Minibinder variants against a LytTR family transcriptional regulator from Emticicia

The binder covered a patch of strands and adjoining loops on a LytTR family transcriptional regulator from Emticicia. Aromatic and aliphatic side chains made up much of this surface, with a few polar and charged groups among them. All structures and binding outcomes here were computed, and none was measured.

Target sequence: MNSIDFELQKVKATFSHSDYAEDHLQIKVFYLDRWIKIPMEKIVRLEGDCNYTYIYTQNREYLAARTLKDFEKMFGEELFLRIHKSHLVNMMFVKGVEVAKNAGEIKIEGGRHIGVSRRRLKEVINKLAYFHSA

The starting design, a helical minibinder of 94 residues: MSKKEIRKIIKKLAKKVIKGIKKLLKKPEFEPAKKDLKESIKYLKEVLKMGVDSEEALIILSNAIKALESDDIYMQVDVLVIMAYLKKEIKKSQ

Each variant was made from the best design so far, called the reference, and compared with it.

The first variant combined Y74L and V81S in the binder's fourth helix. Tyr74 had rested against the target's Arg66, and Val81 against its Leu63, Ala64 and Ala65. The pair was predicted to destabilize the complex and was dropped. The variant could not be placed reliably on the target, so its contacts were unknown. A polar serine probably suited that nonpolar stretch poorly, although the loss of the tyrosine ring could also have been responsible.

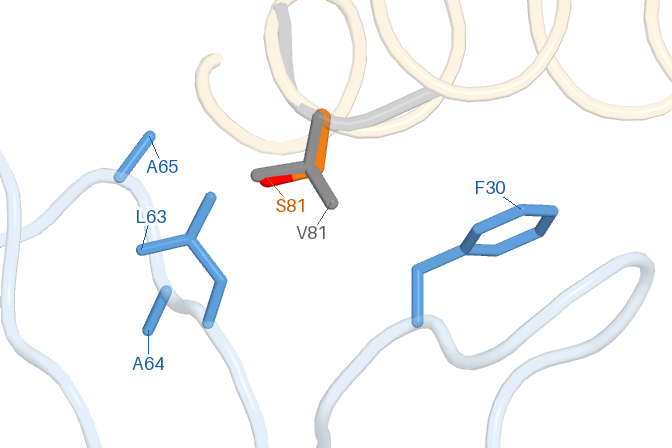
V81S, with the variant laid onto the earlier design's pose near target Phe30, Leu63, Ala64 and Ala65; in close-ups the old side chain is gray, the new one orange and the target's residues blue. In every panel, a dashed line is a polar contact in that particular model; the description keeps to bonds found in a majority of the models.

Y85Q, farther along the same helix, replaced a tyrosine that lay against the target's Phe30, Tyr31 and Leu32. Predicted affinity decreased, and the starting design remained the reference. Again no dependable binding pose emerged. Glutamine lacks a broad, flat ring, and it probably could not cover these aromatic and aliphatic residues as tyrosine had.

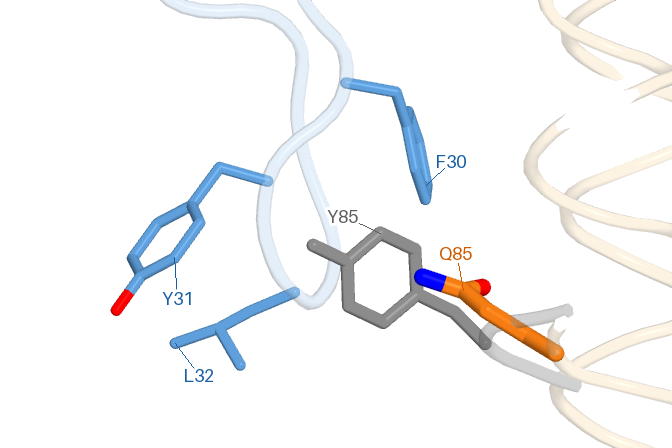
Y85Q beside target Phe30, Tyr31 and Leu32.

A33F and I59N came together. The binder's Ala33, in a loop, had no consistent contact with the target, while Ile59, in the third helix, only grazed the target's Asp33. The edits were expected to enhance affinity, and both were carried forward. The new Phe33 lay against the target's Asn51 and Ala65, whereas Asn59 had no lasting partner in this model. Elsewhere, the binder's Tyr85 gained a hydrogen bond to the backbone of target Leu32, and its Val81 lost contact with target Ala65. A ring reaching surface that alanine could not was a plausible explanation, but neither edit was tested alone.

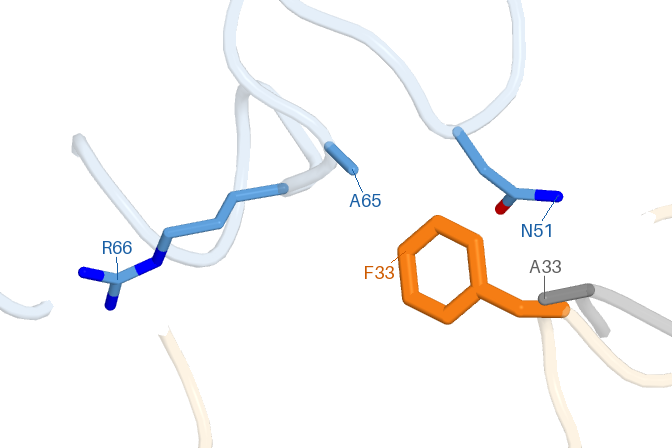
A33F with target Asn51, Ala65 and Arg66.

K66E reversed the charge of a third-helix lysine that had leaned on the target's Trp35. Predicted affinity increased, and the variant became the reference. Glu66 only brushed the tryptophan. The binder's Asn63 gained a hydrogen bond to the backbone of target Asp33, while its Tyr85 lost the one to target Leu32. The benefit may have come from a small shift in how the helix sat, since the contact at position 66 itself did not explain it.

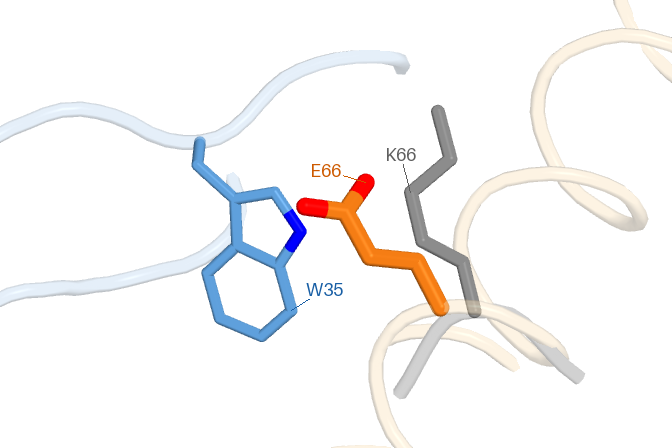
K66E next to target Trp35.

I60V removed one carbon from a third-helix isoleucine that sat against the target's Asp33. This was expected to reduce affinity, so isoleucine stayed. Val60 no longer met the aspartate and made only glancing contact with the target's Leu32. The extra reach of isoleucine apparently helped it fit against this target loop.

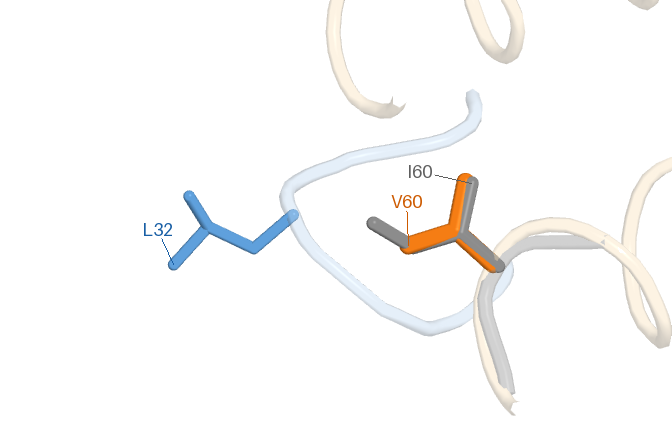
I60V near target Leu32, with the old binder laid onto the new pose.

N59H changed an asparagine that, in the current reference, formed a hydrogen bond to the backbone of the target's Asp33. Predicted affinity was essentially unchanged, and Asn59 was retained. Histidine made a hydrogen bond to the same backbone and also pressed against the aspartate. Both side chains can donate or accept hydrogen bonds, and the added contact from the ring seemed to be worth little.

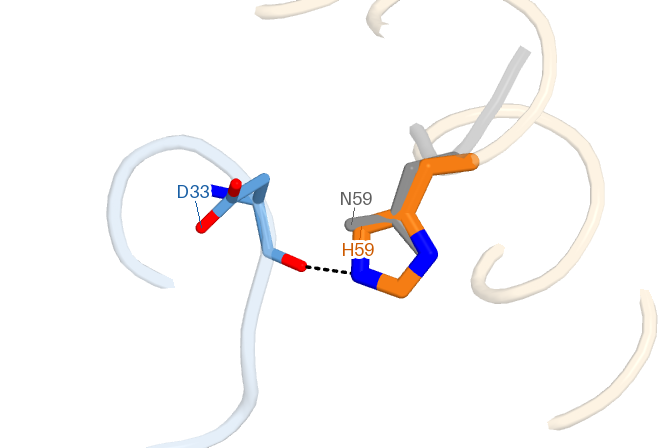
N59H beside target Asp33.

V77K put a long, positively charged side chain in the fourth helix, where valine had contacted the target's Ala65. The edit was predicted to stabilize the complex and was kept. Lys77 touched that alanine only lightly and gained no new partner, so the contacts left the result unexplained. One possibility was that a partly exposed position suited a polar residue, and lysine also favors a helix more than valine does.

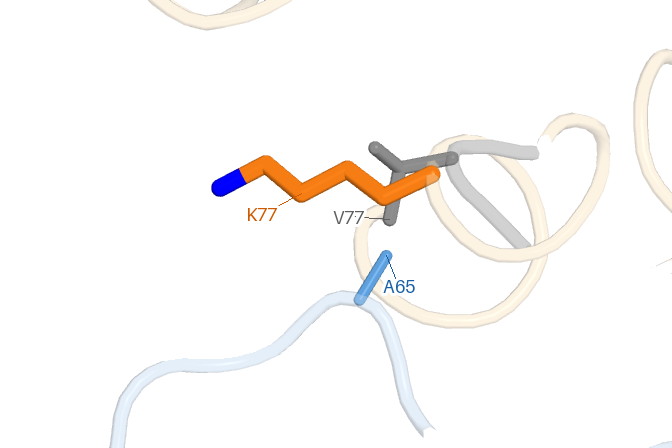
V77K near target Ala65.

N63F and A67T were made together in the third helix. The binder's Asn63 had rested on the target's Phe30 and formed hydrogen bonds to its Trp35 and the backbone of its Asp33, while the binder's Ala67 sat against the same tryptophan. Predicted affinity decreased sharply, and neither edit was kept. Phe63 contacted the target's Phe30, Asp33, Arg34 and Trp35 but made no hydrogen bonds, and Thr67 stayed against Trp35. The binder's Leu80 gained contact with target Tyr52, but its Asn59 lost the backbone hydrogen bond, its Met75 left target Lys28, and its Ile82 left target Trp35. Replacing a compact polar anchor with a ring probably disturbed the surrounding fit, though crowding by threonine may have contributed.

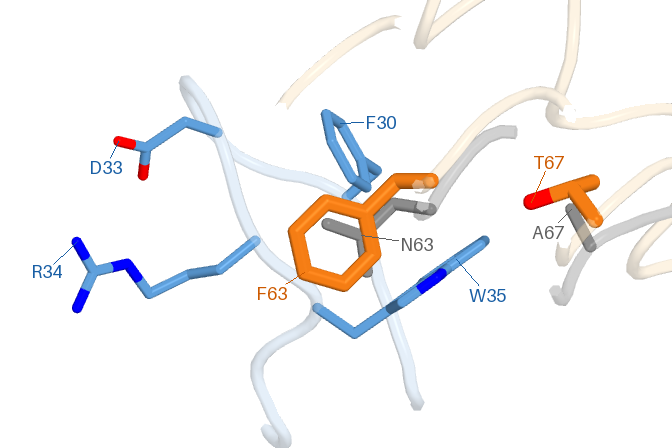
N63F and A67T with target Phe30, Asp33, Arg34 and Trp35.

N59S shortened the binder side chain that bonded to the backbone of the target's Asp33. The complex was predicted to be about as stable as before, and the reference stood. Ser59 lost the hydrogen bond and only skimmed the aspartate, while the binder's Leu80 settled against target Tyr52. Together with the histidine variant, this suggested that position 59 tolerated different polar residues and that its hydrogen bond was dispensable.

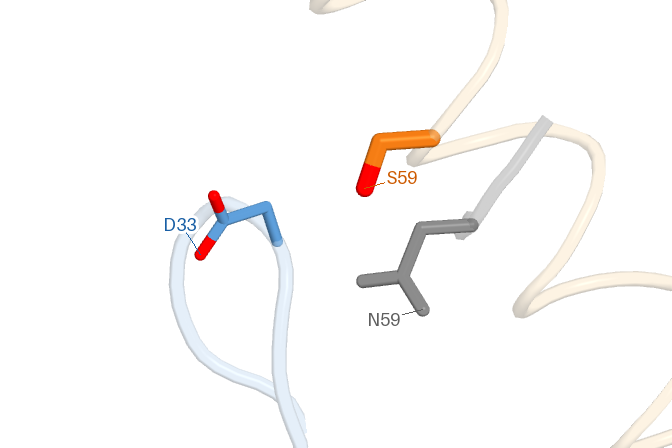
N59S beside target Asp33.

Another variant paired N63F with Y85D. The binder's Asn63 had engaged the target's Phe30, Asp33 and Trp35, and its Tyr85 had covered the target's Phe30, Tyr31 and Leu32. The combination was predicted to destabilize the complex greatly and was discarded. Phe63 lay against target Phe30 and Asp33 without hydrogen bonds, and Asp85 scarcely reached target Phe30 and Leu32. The binder's Asn59 also lost its hydrogen bond, although the backbone of its Pro32 gained one to target Asn51 and its Asp36 moved against target Tyr52. Each edit plausibly did harm, one by removing polar bonds and the other by putting a short, charged group beside a nonpolar patch.

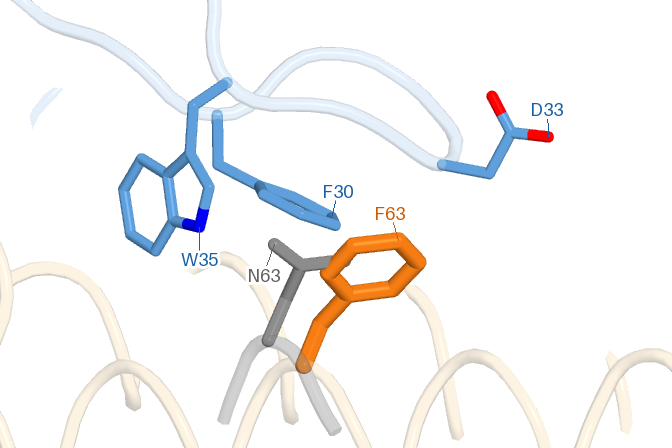
N63F with target Phe30, Asp33 and Trp35.

L80M and A84M placed methionines one turn apart on the fourth helix. Leu80 had been in only marginal contact with the target's Tyr52, and Ala84 had no regular partner. The pair was expected to enhance affinity and entered the reference. Met80 rested against target Tyr52, and Met84 reached target Leu63. Long, flexible, nonpolar side chains probably filled space that the shorter ones had left open, though the share of each edit was unknown.

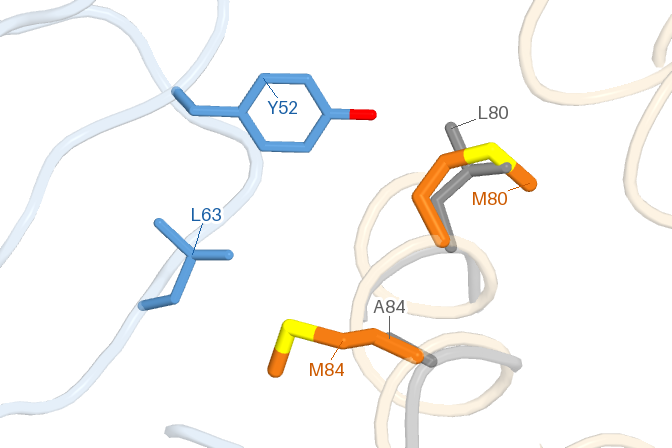
L80M and A84M with target Tyr52 and Leu63.

K77Q exchanged the binder lysine that lightly touched the target's Ala65 for an uncharged amide. Predicted affinity held about level, so Lys77 remained. Gln77 formed a hydrogen bond to the backbone of that alanine, with no evident benefit. The positive charge therefore seemed unnecessary, and the result fitted the idea that this position preferred a long, polar, helix-friendly residue to valine.

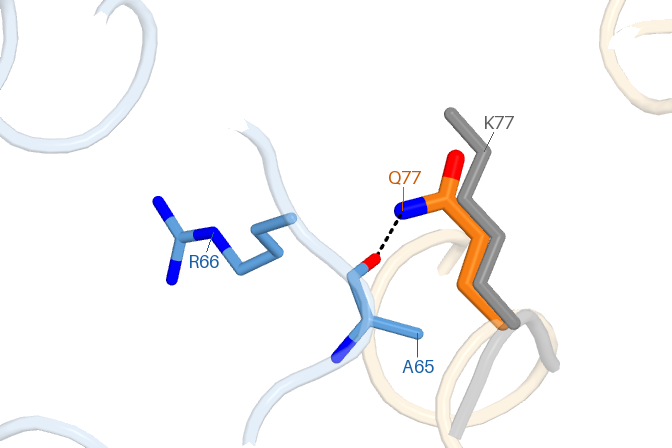
K77Q near target Ala65 and Arg66.

M75W and V81L enlarged two residues of the fourth helix. Met75 had lain against the target's Lys28 and Trp35, and Val81 against its Leu63 and Ala64. The edits were expected to reduce affinity by a wide margin and were left behind. Trp75 kept the contact with target Lys28 but lost Trp35. Leu81 spread across the target's Tyr52, Leu63, Ala64 and Ala65, while the binder's Phe33 lost contact with Ala65. Extra bulk at sites that were already filled may have unsettled the fit, but either edit could have been the main cause.

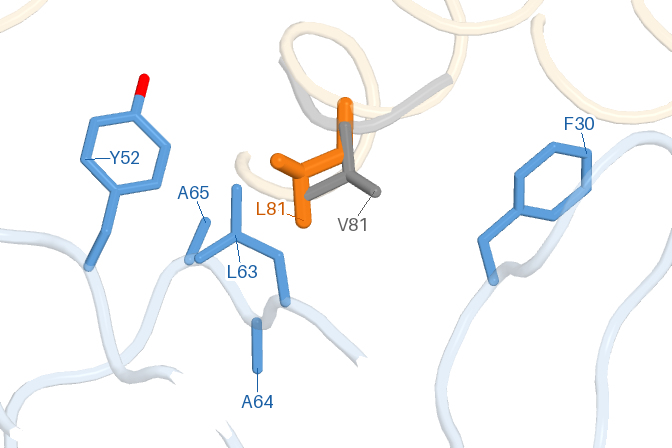
V81L among target Phe30, Tyr52, Leu63, Ala64 and Ala65.

Y85F removed the hydroxyl from the binder ring that covered the target's Phe30, Tyr31 and Leu32. No appreciable change in affinity was predicted, and tyrosine was kept. Phe85 met the same residues, and the binder's Met84 added a contact with target Tyr52. Set beside the predicted loss with glutamine, this pointed to the aromatic ring as the useful part of the side chain.

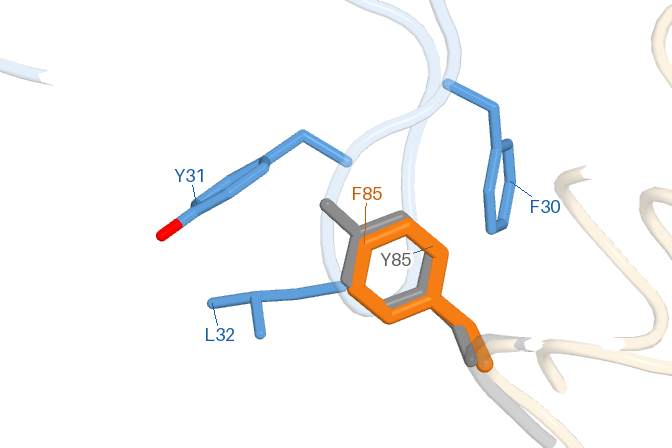
Y85F beside target Phe30, Tyr31 and Leu32.

P32A was then combined with N59S. The binder's Pro32, in a loop, had only brushed the target's Asn51, while its Asn59 bonded to the backbone of target Asp33. The variant was predicted to bind about as well as the reference and did not replace it. Ala32 made the same faint contact as proline, and Ser59 again only grazed the aspartate. Neither original side chain appeared essential.

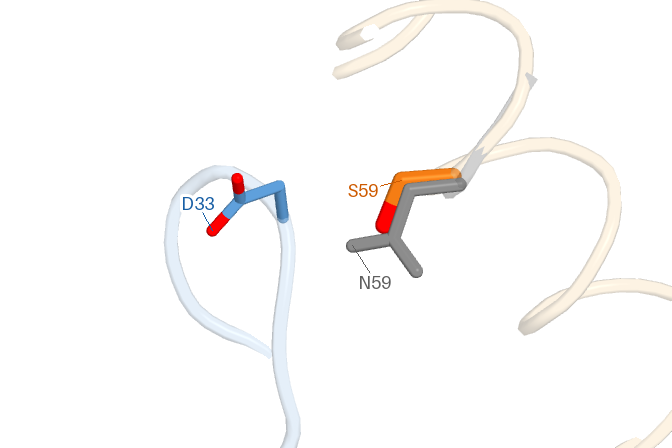
N59S near target Asp33.

N63F was also tried with I82Y, in the fourth helix. The binder's Ile82 had nestled against the target's Phe30 and Trp35, which its Asn63 also engaged while bonding to the backbone of target Asp33. Predicted affinity decreased steeply, and the reference was unchanged. Both new rings contacted target Phe30 and Trp35, and Tyr82 formed a hydrogen bond to the tryptophan, but the bonds from position 63 were gone. The binder's Phe33, Ala67 and Met75 lost their contacts with target Ala65, Trp35 and Lys28, respectively. Its Asn59 gained a hydrogen bond to target Asp33, but its Glu56 now pressed against that aspartate, bringing like charges together. Two larger rings probably overfilled the site and shifted the binder. Every variant containing N63F suffered a large predicted loss, which cast suspicion on that edit, although it was never made alone.

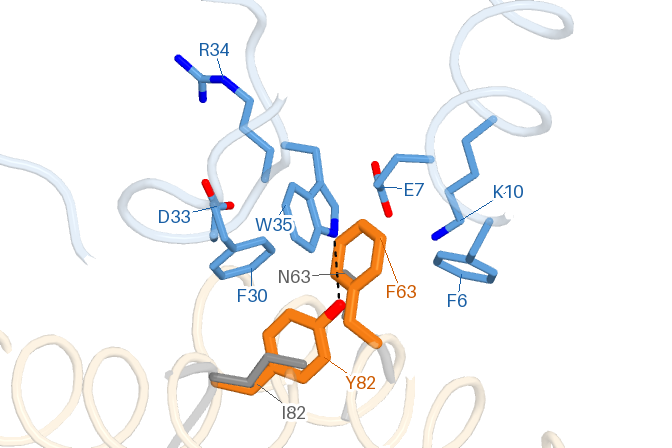
N63F and I82Y with target residues including Phe30, Asp33, Arg34 and Trp35, with the old binder laid onto the new pose.

The best design overall was the reference established by L80M and A84M, which also carried A33F, I59N, K66E and V77K. Its predicted affinity was far higher than that of the starting design, and its interface was modelled with confidence.

Final sequence: MSKKEIRKIIKKLAKKVIKGIKKLLKKPEFEPFKKDLKESIKYLKEVLKMGVDSEEALNILSNAIEALESDDIYMQKDVMVIMMYLKKEIKKSQ

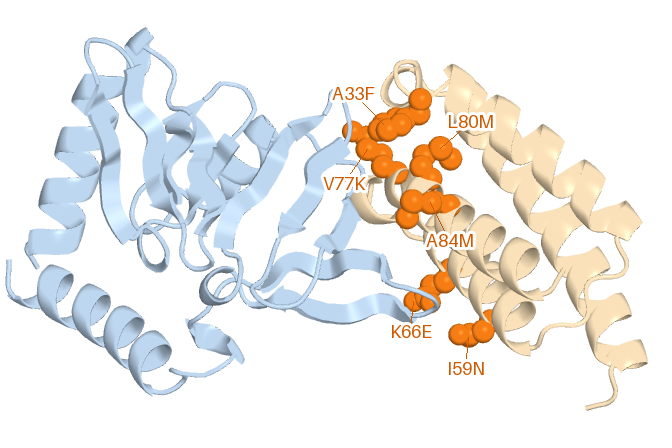
The whole final complex, with the target in pale blue, the binder in pale orange and the side chains that differ from the start as orange spheres.

Overall, the predictions favored a binder that fitted closely around the target's Phe30 and Trp35. On the binder, this meant a compact, hydrogen-bonding Asn63, nonpolar Ala67, Met75 and Ile82, and an aromatic ring at position 85, either tyrosine or phenylalanine. Isoleucine was preferred to valine at binder position 60, against target Asp33. Across the target's Asn51, Tyr52 and Leu63 to Ala65, the favored arrangement kept the binder's Val81 and added reach through phenylalanine at 33 and methionines at 80 and 84. The binder's Tyr74 rested on target Arg66, and its Asp36 and Asp78 formed hydrogen bonds to target Tyr52 and the Ala65 backbone, though neither aspartate was varied.

The predictions also favored glutamate over lysine at binder position 66 and a long polar residue at 77, and they left some freedom at 32 and 59. They argued against replacing the ring at 85 with a nonaromatic polar group and, on the evidence of paired edits, against serine at 81 or more bulk at 63, 67, 75, 81 and 82. Larger nonpolar side chains were favored where the original ones had fallen short of the target, and disfavored where the surfaces already met.